# Nanobody recognition of a Sphingomonas IclR-type domain

The target was an HTH iclR-type domain-containing protein from Sphingomonas.

Target sequence: MLPKELFAEPGWDLLLELFVADSNGHRLTARDVSDRANIPPTVLSRWLIHLTEIGFIVGDGDGNLDDLLTLSGKALDSIESVMSKANDLREAVS

Starting nanobody, numbered sequentially along its chain: EVQLVESGGGLVQAGGSLRLSCVASGIISSNNAMAWYRQPPGNERDWVATILPVGPLYADSVKGRFTVSRDNAKNTLYLQMNSLEPEDTATYYCWDINIDIWGQGTLVTVSS

Backbone model:
Amino acid sequence: MLPKELFAEPGWDLLLELFVADSNGHRLTARDVSDRANIPPTVLSRWLIHLTEIGFIVGDGDGNLDDLLTLSGKALDSIESVMSKANDLREAVS
Amino acid sequence: EVQLVESGGGLVQAGGSLRLSCVASGIISSNNAMAWYRQPPGNERDWVATILPVGPLYADSVKGRFTVSRDNAKNTLYLQMNSLEPEDTATYYCWDINIDIWGQGTLVTVSS
Repeated sequence: MLPKELFAEPGWDLLLELFVADSNGHRLTARDVSDRANIPPTVLSRWLIHLTEIGFIVGDGDGNLDDLLTLSGKALDSIESVMSKANDLREAVS
Repeated sequence: EVQLVESGGGLVQAGGSLRLSCVASGIISSNNAMAWYRQPPGNERDWVATILPVGPLYADSVKGRFTVSRDNAKNTLYLQMNSLEPEDTATYYCWDINIDIWGQGTLVTVSS
């Protein structure tokens, strides 16, 4: 059985870390996320640039590890929608 | 040794449809995030669509006309393009974001 890290999706893990922090009134730097989610800095930087381009992260997407990361309203809505849909599926099968 | 190979491009009349395929050869995670980009002639590469666990995301210019989907059993990413316009003319690339691998591209030409 392979470890979960081999099947992890860094982009989703990044979004979840930021979402949970935001729900608790906190912001994380890219360095914080890299450490917490065990995402290599080069992979993280690439994801931050992409997420900035598609409108999920607001601010500087140049990969600076010490910048605070902010999820856009669009990103928050999208993540909440997924979490709501997952909850609906659990209720449908219960 | 992972490679991405796009196919399905060609010449199509405005208003027509095409489906692009991006086949991964080699071992990749079945949940890897993938994206479609396009490069119009003489222009920079533009984002088209990204497939994430939150669902597919689309650039405004293609929303409602293009649909991205994935068949994990075949290691294939699809881009269904409907209601094509001449402005959609470009070389289309797929991208595996996590391992930073791009395909060679497939040319789509939309004539008026």

Nothing was measured in a laboratory: the structures were computed, and each effect was judged from those predictions.

## CDR3 and CDR1 beside the target's Glu9

Round 1 changed the binder's Asn98 to Tyr and Ile99 to Val, both in CDR3. Asn98 had hydrogen-bonded to the target's Glu9 and Trp47, lain against Pro10 and made a backbone hydrogen bond to Arg46, which Ile99 only grazed. The variant was predicted to bind more weakly than the starting design, which remained the baseline. Tyr98 reached the target's Val43 but lost the bonds to Glu9 and Trp47. That loss was a plausible cause, although Val99 was not tested separately.

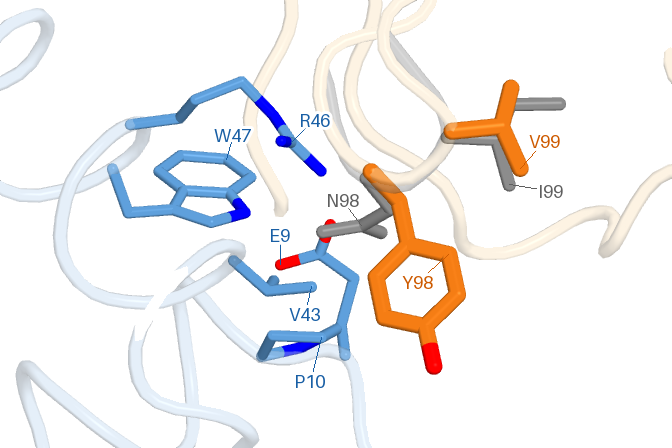
Asn98 to Tyr and Ile99 to Val near the target's Glu9, Arg46 and Trp47, with old side chains gray, new ones orange and target residues blue. Throughout, dashed lines are the polar contacts of just the one model drawn; the text counts only contacts that most of the models share.

Round 2 changed Asn32 to Tyr in CDR1, where the asparagine had brushed the target's Glu9. Tighter binding was predicted, and this design became the baseline. Tyr32 made only faint contact with the target's Trp47, while the binder's Ala33 and Asn98 lost their hydrogen bonds to Glu9. The contacts did not explain the gain.

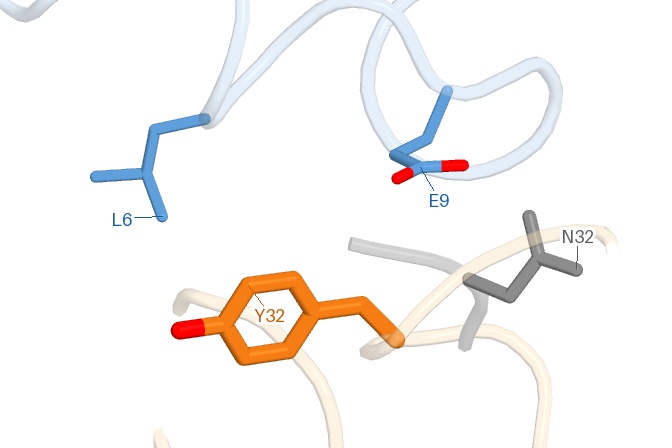
Asn32 to Tyr, with the target's Leu6 and Glu9.

## CDR2 and the neighbouring loops

In round 3, Leu57 to Phe altered a CDR2 residue that had rested on the target's Ile54 and Phe56. The design was predicted to bind more weakly and was set aside. Phe57 met the target's Phe56, Ser78 and Val82, but the nanobody shifted, parting its Thr50, Pro53 and Val54 from the target's His50, Trp12 and Phe56, respectively. Although other contacts formed, the ring probably needed more room than the earlier arrangement allowed.

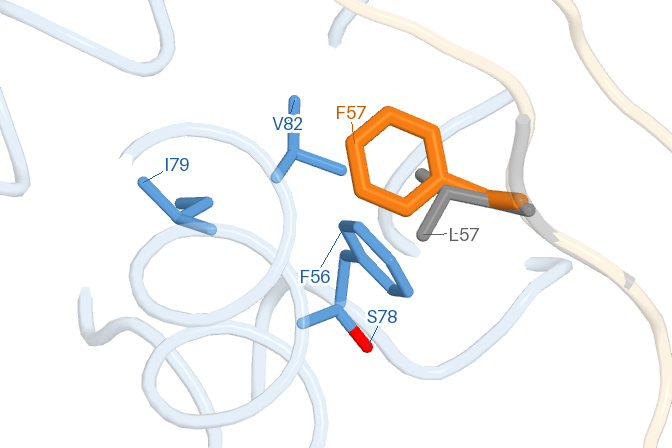
Leu57 to Phe near the target's Phe56, Ser78 and Val82, with the old binder overlaid on the new pose.

Round 4 combined Ala33 to Ile in CDR1 with Pro53 to Leu in CDR2. The alanine had sat against the target's Trp47, and the proline against its Trp12. Predicted binding was far weaker, so neither replacement was kept. The complex could not be modelled reliably. Crowding at position 33 or loss of proline's restraint on the loop might have been responsible.

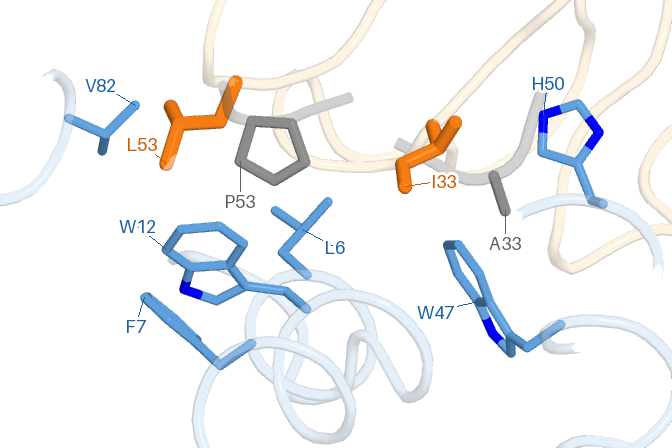
Ala33 to Ile and Pro53 to Leu, with target residues including Trp12 and Trp47.

Round 5 paired Pro53 to Leu with Asp100 to Tyr in CDR3. These binder residues had contacted the target's Trp12 and Arg46, respectively. Binding was predicted to be weaker than in the baseline, which stood. Both new side chains kept those partners, but CDR3 drew closer to Arg46 while losing contacts with the target's His50 and Pro10, and the binder's Val54 left the target's Ile79. Either a looser CDR2 or the removal of a negative charge beside an arginine could have contributed.

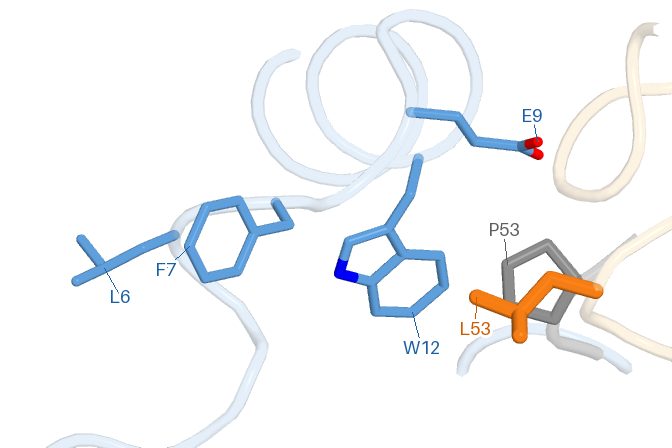
Pro53 to Leu, with the target's Leu6, Phe7, Glu9 and Trp12.

Round 6 changed Leu52 to Lys, at a CDR2 position that had nestled against the target's Trp47 and Phe56. This variant was predicted to bind much more weakly and was dropped. No dependable binding arrangement emerged. Burying a charge is costly without a compensating partner, so lysine probably suited this nonpolar surface poorly.

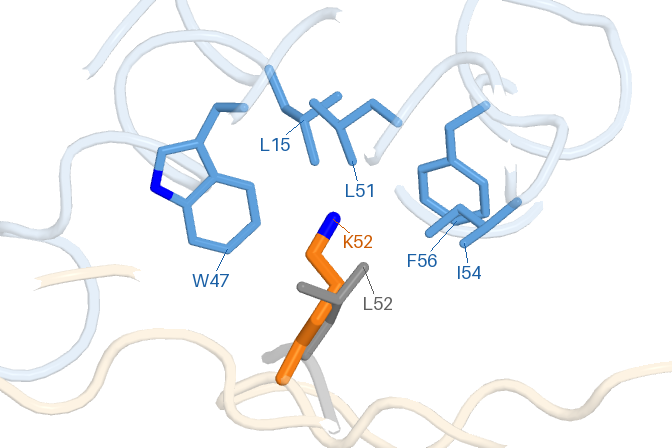
Leu52 to Lys overlaid on the earlier design's pose, near the target's Trp47, Leu51 and Phe56.

## CDR3 at the target's Pro10, Arg46 and Trp47

Round 7 tested Asn98 to Trp alone. In the baseline, Asn98 touched the target's Pro10 and hydrogen-bonded to Trp47 and, through its backbone, to Arg46. Much weaker binding was predicted, and the asparagine stayed. Trp98 kept the backbone bond and the Pro10 contact and added the target's Val43, but the bond to Trp47 disappeared. Extra nonpolar surface apparently could not substitute for a compact, well-placed polar group.

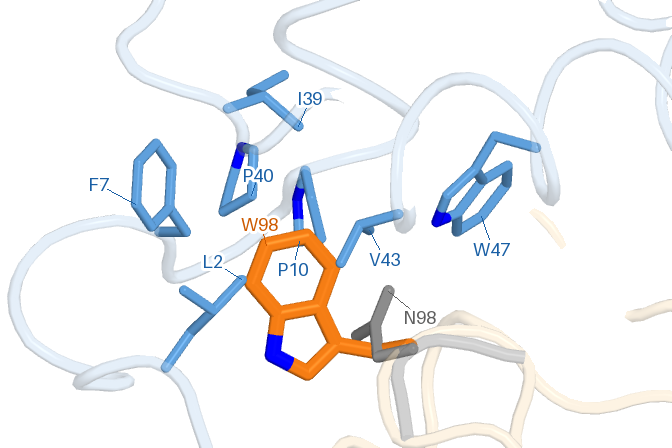
Asn98 to Trp, with target residues including Pro10, Val43 and Trp47.

Round 8 joined Ser30 to Phe in CDR1 with Asn98 to Leu. Ser30 had hydrogen-bonded to the target's Glu9, and Asn98 to its Trp47 and Arg46. The pair was predicted to bind far more weakly and was discarded. Phe30 found no lasting contact, while Leu98 kept the backbone bond to Arg46 and touched the target's Val43 instead of Pro10. Neither new side chain could form a hydrogen bond, so either might have caused the decline.

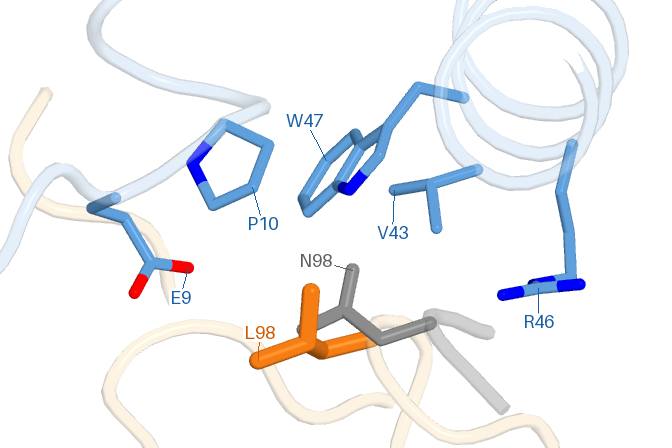
Asn98 to Leu, with the target's Glu9, Pro10, Val43, Arg46 and Trp47.

In round 9 the replacements were Asn31 to His in CDR1 and Asn98 to Ile. Asn31 had just skimmed the target's Glu9, whereas Asn98 had engaged Pro10, Arg46 and Trp47. Predicted binding weakened sharply, leaving the baseline in place. His31 had no consistent partner. Ile98 kept the backbone bond and lay against Pro10 and Trp47, but could not hydrogen-bond to the tryptophan. This was the likelier cost, though a role for His31 could not be excluded.

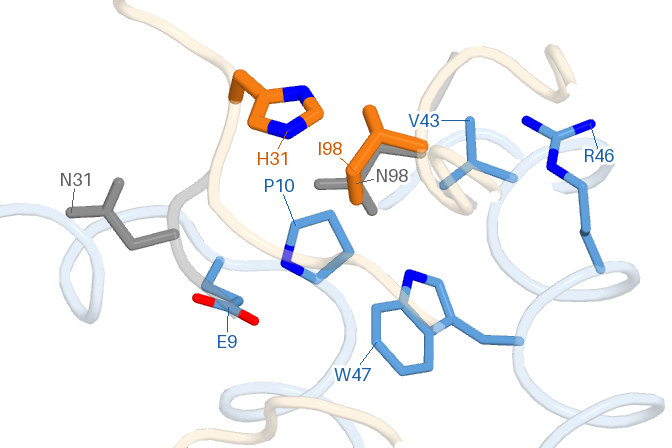
Asn31 to His and Asn98 to Ile, with target residues including Glu9, Pro10 and Trp47.

Round 10 changed Trp95 to Gln and Asn98 to Met. The binder's Trp95 had covered the target's Arg46 and His50, near the bonds from Asn98 to Arg46 and Trp47. The design was predicted to bind more weakly and was not retained. Gln95 scarcely reached His50, and Met98 touched the target's Val43, Arg46 and Trp47 without hydrogen bonds. The nanobody also shifted, rearranging its CDR2 contacts. Losing both a broad aromatic face and a polar anchor may have unsettled it, but the two effects were inseparable.

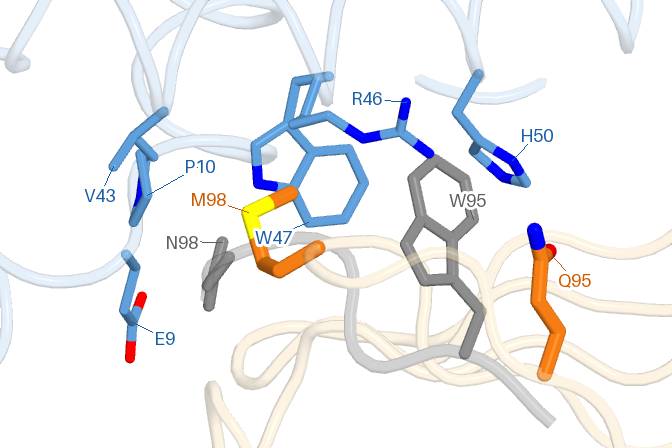
Trp95 to Gln and Asn98 to Met, with target residues including Arg46, Trp47 and His50.

## The patch around the target's Trp12 and Phe56

Round 11 changed Val54 to Ser in CDR2. The valine had occupied a largely nonpolar patch formed by the target's Trp12, Phe56, Ser78, Ile79 and Val82. Weaker binding was predicted, and valine was retained. Ser54 touched only Ser78, which suggested that it was too small to fill the site.

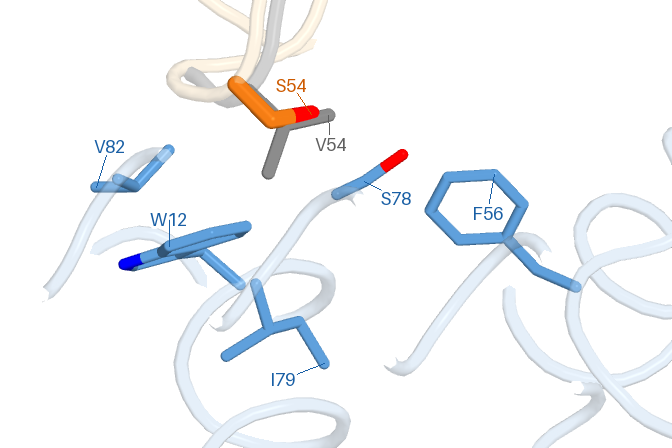
Val54 to Ser, with the target's Trp12, Phe56, Ser78, Ile79 and Val82.

Round 12 tried Val54 to Thr in the same patch. The variant was predicted to bind about as tightly as the baseline, which was left unchanged. Thr54 preserved all of valine's partners. Elsewhere, the binder's Ile97 gained contact with the target's Arg46, and its Ala33 lost contact with the target's Trp47. Threonine has nearly the same branched shape as valine, so the site seemed to tolerate a hydroxyl group if the shape was preserved.

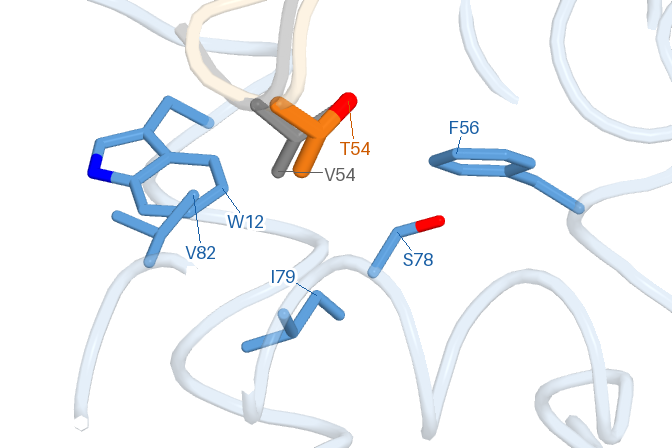
Val54 to Thr, with the target's Trp12, Phe56, Ser78, Ile79 and Val82.

Round 13 replaced the same closely surrounded residue, changing Val54 to Asn. This time binding was predicted to weaken, and the baseline held. Asn54 kept only the target's Trp12 and Val82, although the binder's Asn98 regained its hydrogen bond to the target's Glu9. The flat, polar amide probably fitted the patch less well than a side chain branching close to the backbone.

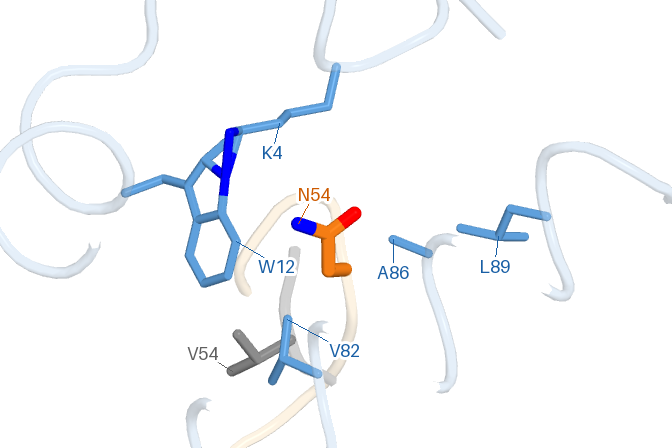
Val54 to Asn near the target's Trp12 and Val82, with the old binder overlaid on the new pose.

## CDR2 and CDR1 along the target's Trp47 to Phe56

Round 14 made two CDR2 replacements, Thr50 to Ser and Leu57 to Ile. Thr50 had pressed against and hydrogen-bonded to the target's His50, while Leu57 had touched the target's Ile54 and Phe56. The design was predicted to bind more tightly and became the baseline. Ser50 kept the hydrogen bond without the close packing, and Ile57 kept only Phe56. Relief of crowding was conceivable, but the reduced contacts gave no clear explanation, and neither replacement could be credited alone.

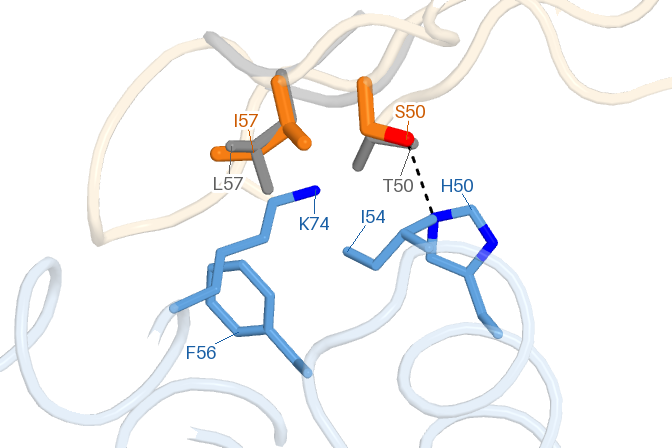
Thr50 to Ser and Leu57 to Ile, with the target's His50, Ile54, Phe56 and Lys74.

Round 15 combined Val54 to Pro with Asn98 to Thr. Val54 had filled the patch around the target's Trp12 and Phe56, and Asn98 had engaged its Pro10, Arg46 and Trp47. Far weaker binding was predicted, and both replacements were dropped. Thr98 preserved those contacts, hydrogen bonds included. Pro54 kept Trp12 and Ser78 and reached the target's Leu15, but lost Phe56, Ile79 and Val82. This pointed to the proline as the likelier cause, without isolating it.

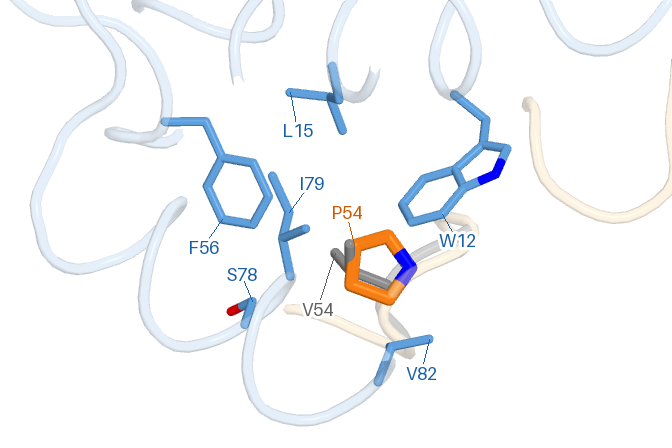
Val54 to Pro, with target residues including Trp12, Leu15, Phe56 and Val82.

Round 16 changed Ala33 to Tyr, where the small CDR1 residue had lain against the target's Trp47. The variant was predicted to bind more weakly, so alanine stayed. Tyr33 kept that contact and hydrogen-bonded to the target's Glu9, but the binder's Ser30 lost its own bond to Glu9. The bulky ring thus appeared to trade one bond for another, and perhaps crowded the site.

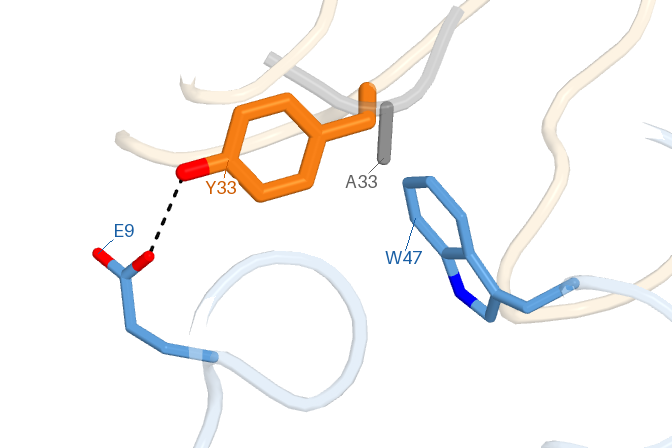
Ala33 to Tyr, with the target's Glu9 and Trp47.

## The interface as a whole

The best design was that of round 14, carrying Asn32 to Tyr, Thr50 to Ser and Leu57 to Ile. It was predicted to bind far more tightly than the starting nanobody, with a confidently modelled interface.

Its sequence: EVQLVESGGGLVQAGGSLRLSCVASGIISSNYAMAWYRQPPGNERDWVASILPVGPIYADSVKGRFTVSRDNAKNTLYLQMNSLEPEDTATYYCWDINIDIWGQGTLVTVSS

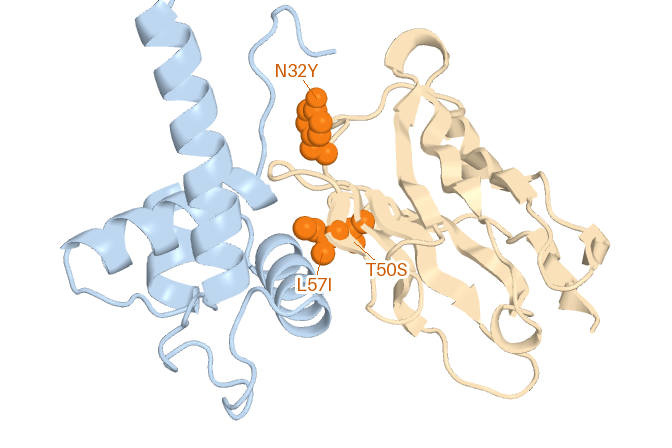
The whole final complex, with the target pale blue, the binder pale orange and the side chains that differ from the start as orange spheres.

The predictions favored a closely fitted, mostly nonpolar CDR2. Binder position 54 suited a small branched residue, valine or threonine, against the target's Trp12, Phe56, Ser78, Ile79 and Val82. Leu52 lay on the target's Trp47 and Pro53 on its Trp12, while position 57 suited an aliphatic side chain beside Phe56. The binder's Ser50 and framework Tyr37 hydrogen-bonded to the target's His50, with Tyr37 also bonding to Glu53 and the framework's own Trp47 lying alongside.

In CDR3, the predictions favored the compact, polar Asn98, bonded to the target's Trp47. The binder's aromatic Trp95, aliphatic Ile97 and acidic Asp100 gathered around the target's Arg46, Asp100 forming a salt bridge, though none was varied alone. In CDR1 they favored tyrosine at 32, for unclear reasons, and the small Ala33, near the bond from Ser30 to the target's Glu9.

The predictions argued against lysine at binder position 52, serine or asparagine at 54, an aromatic ring at 33 or 57, and large nonpolar residues at 98. Preserving shape and well-placed hydrogen bonds generally fared better than adding bulk at these positions.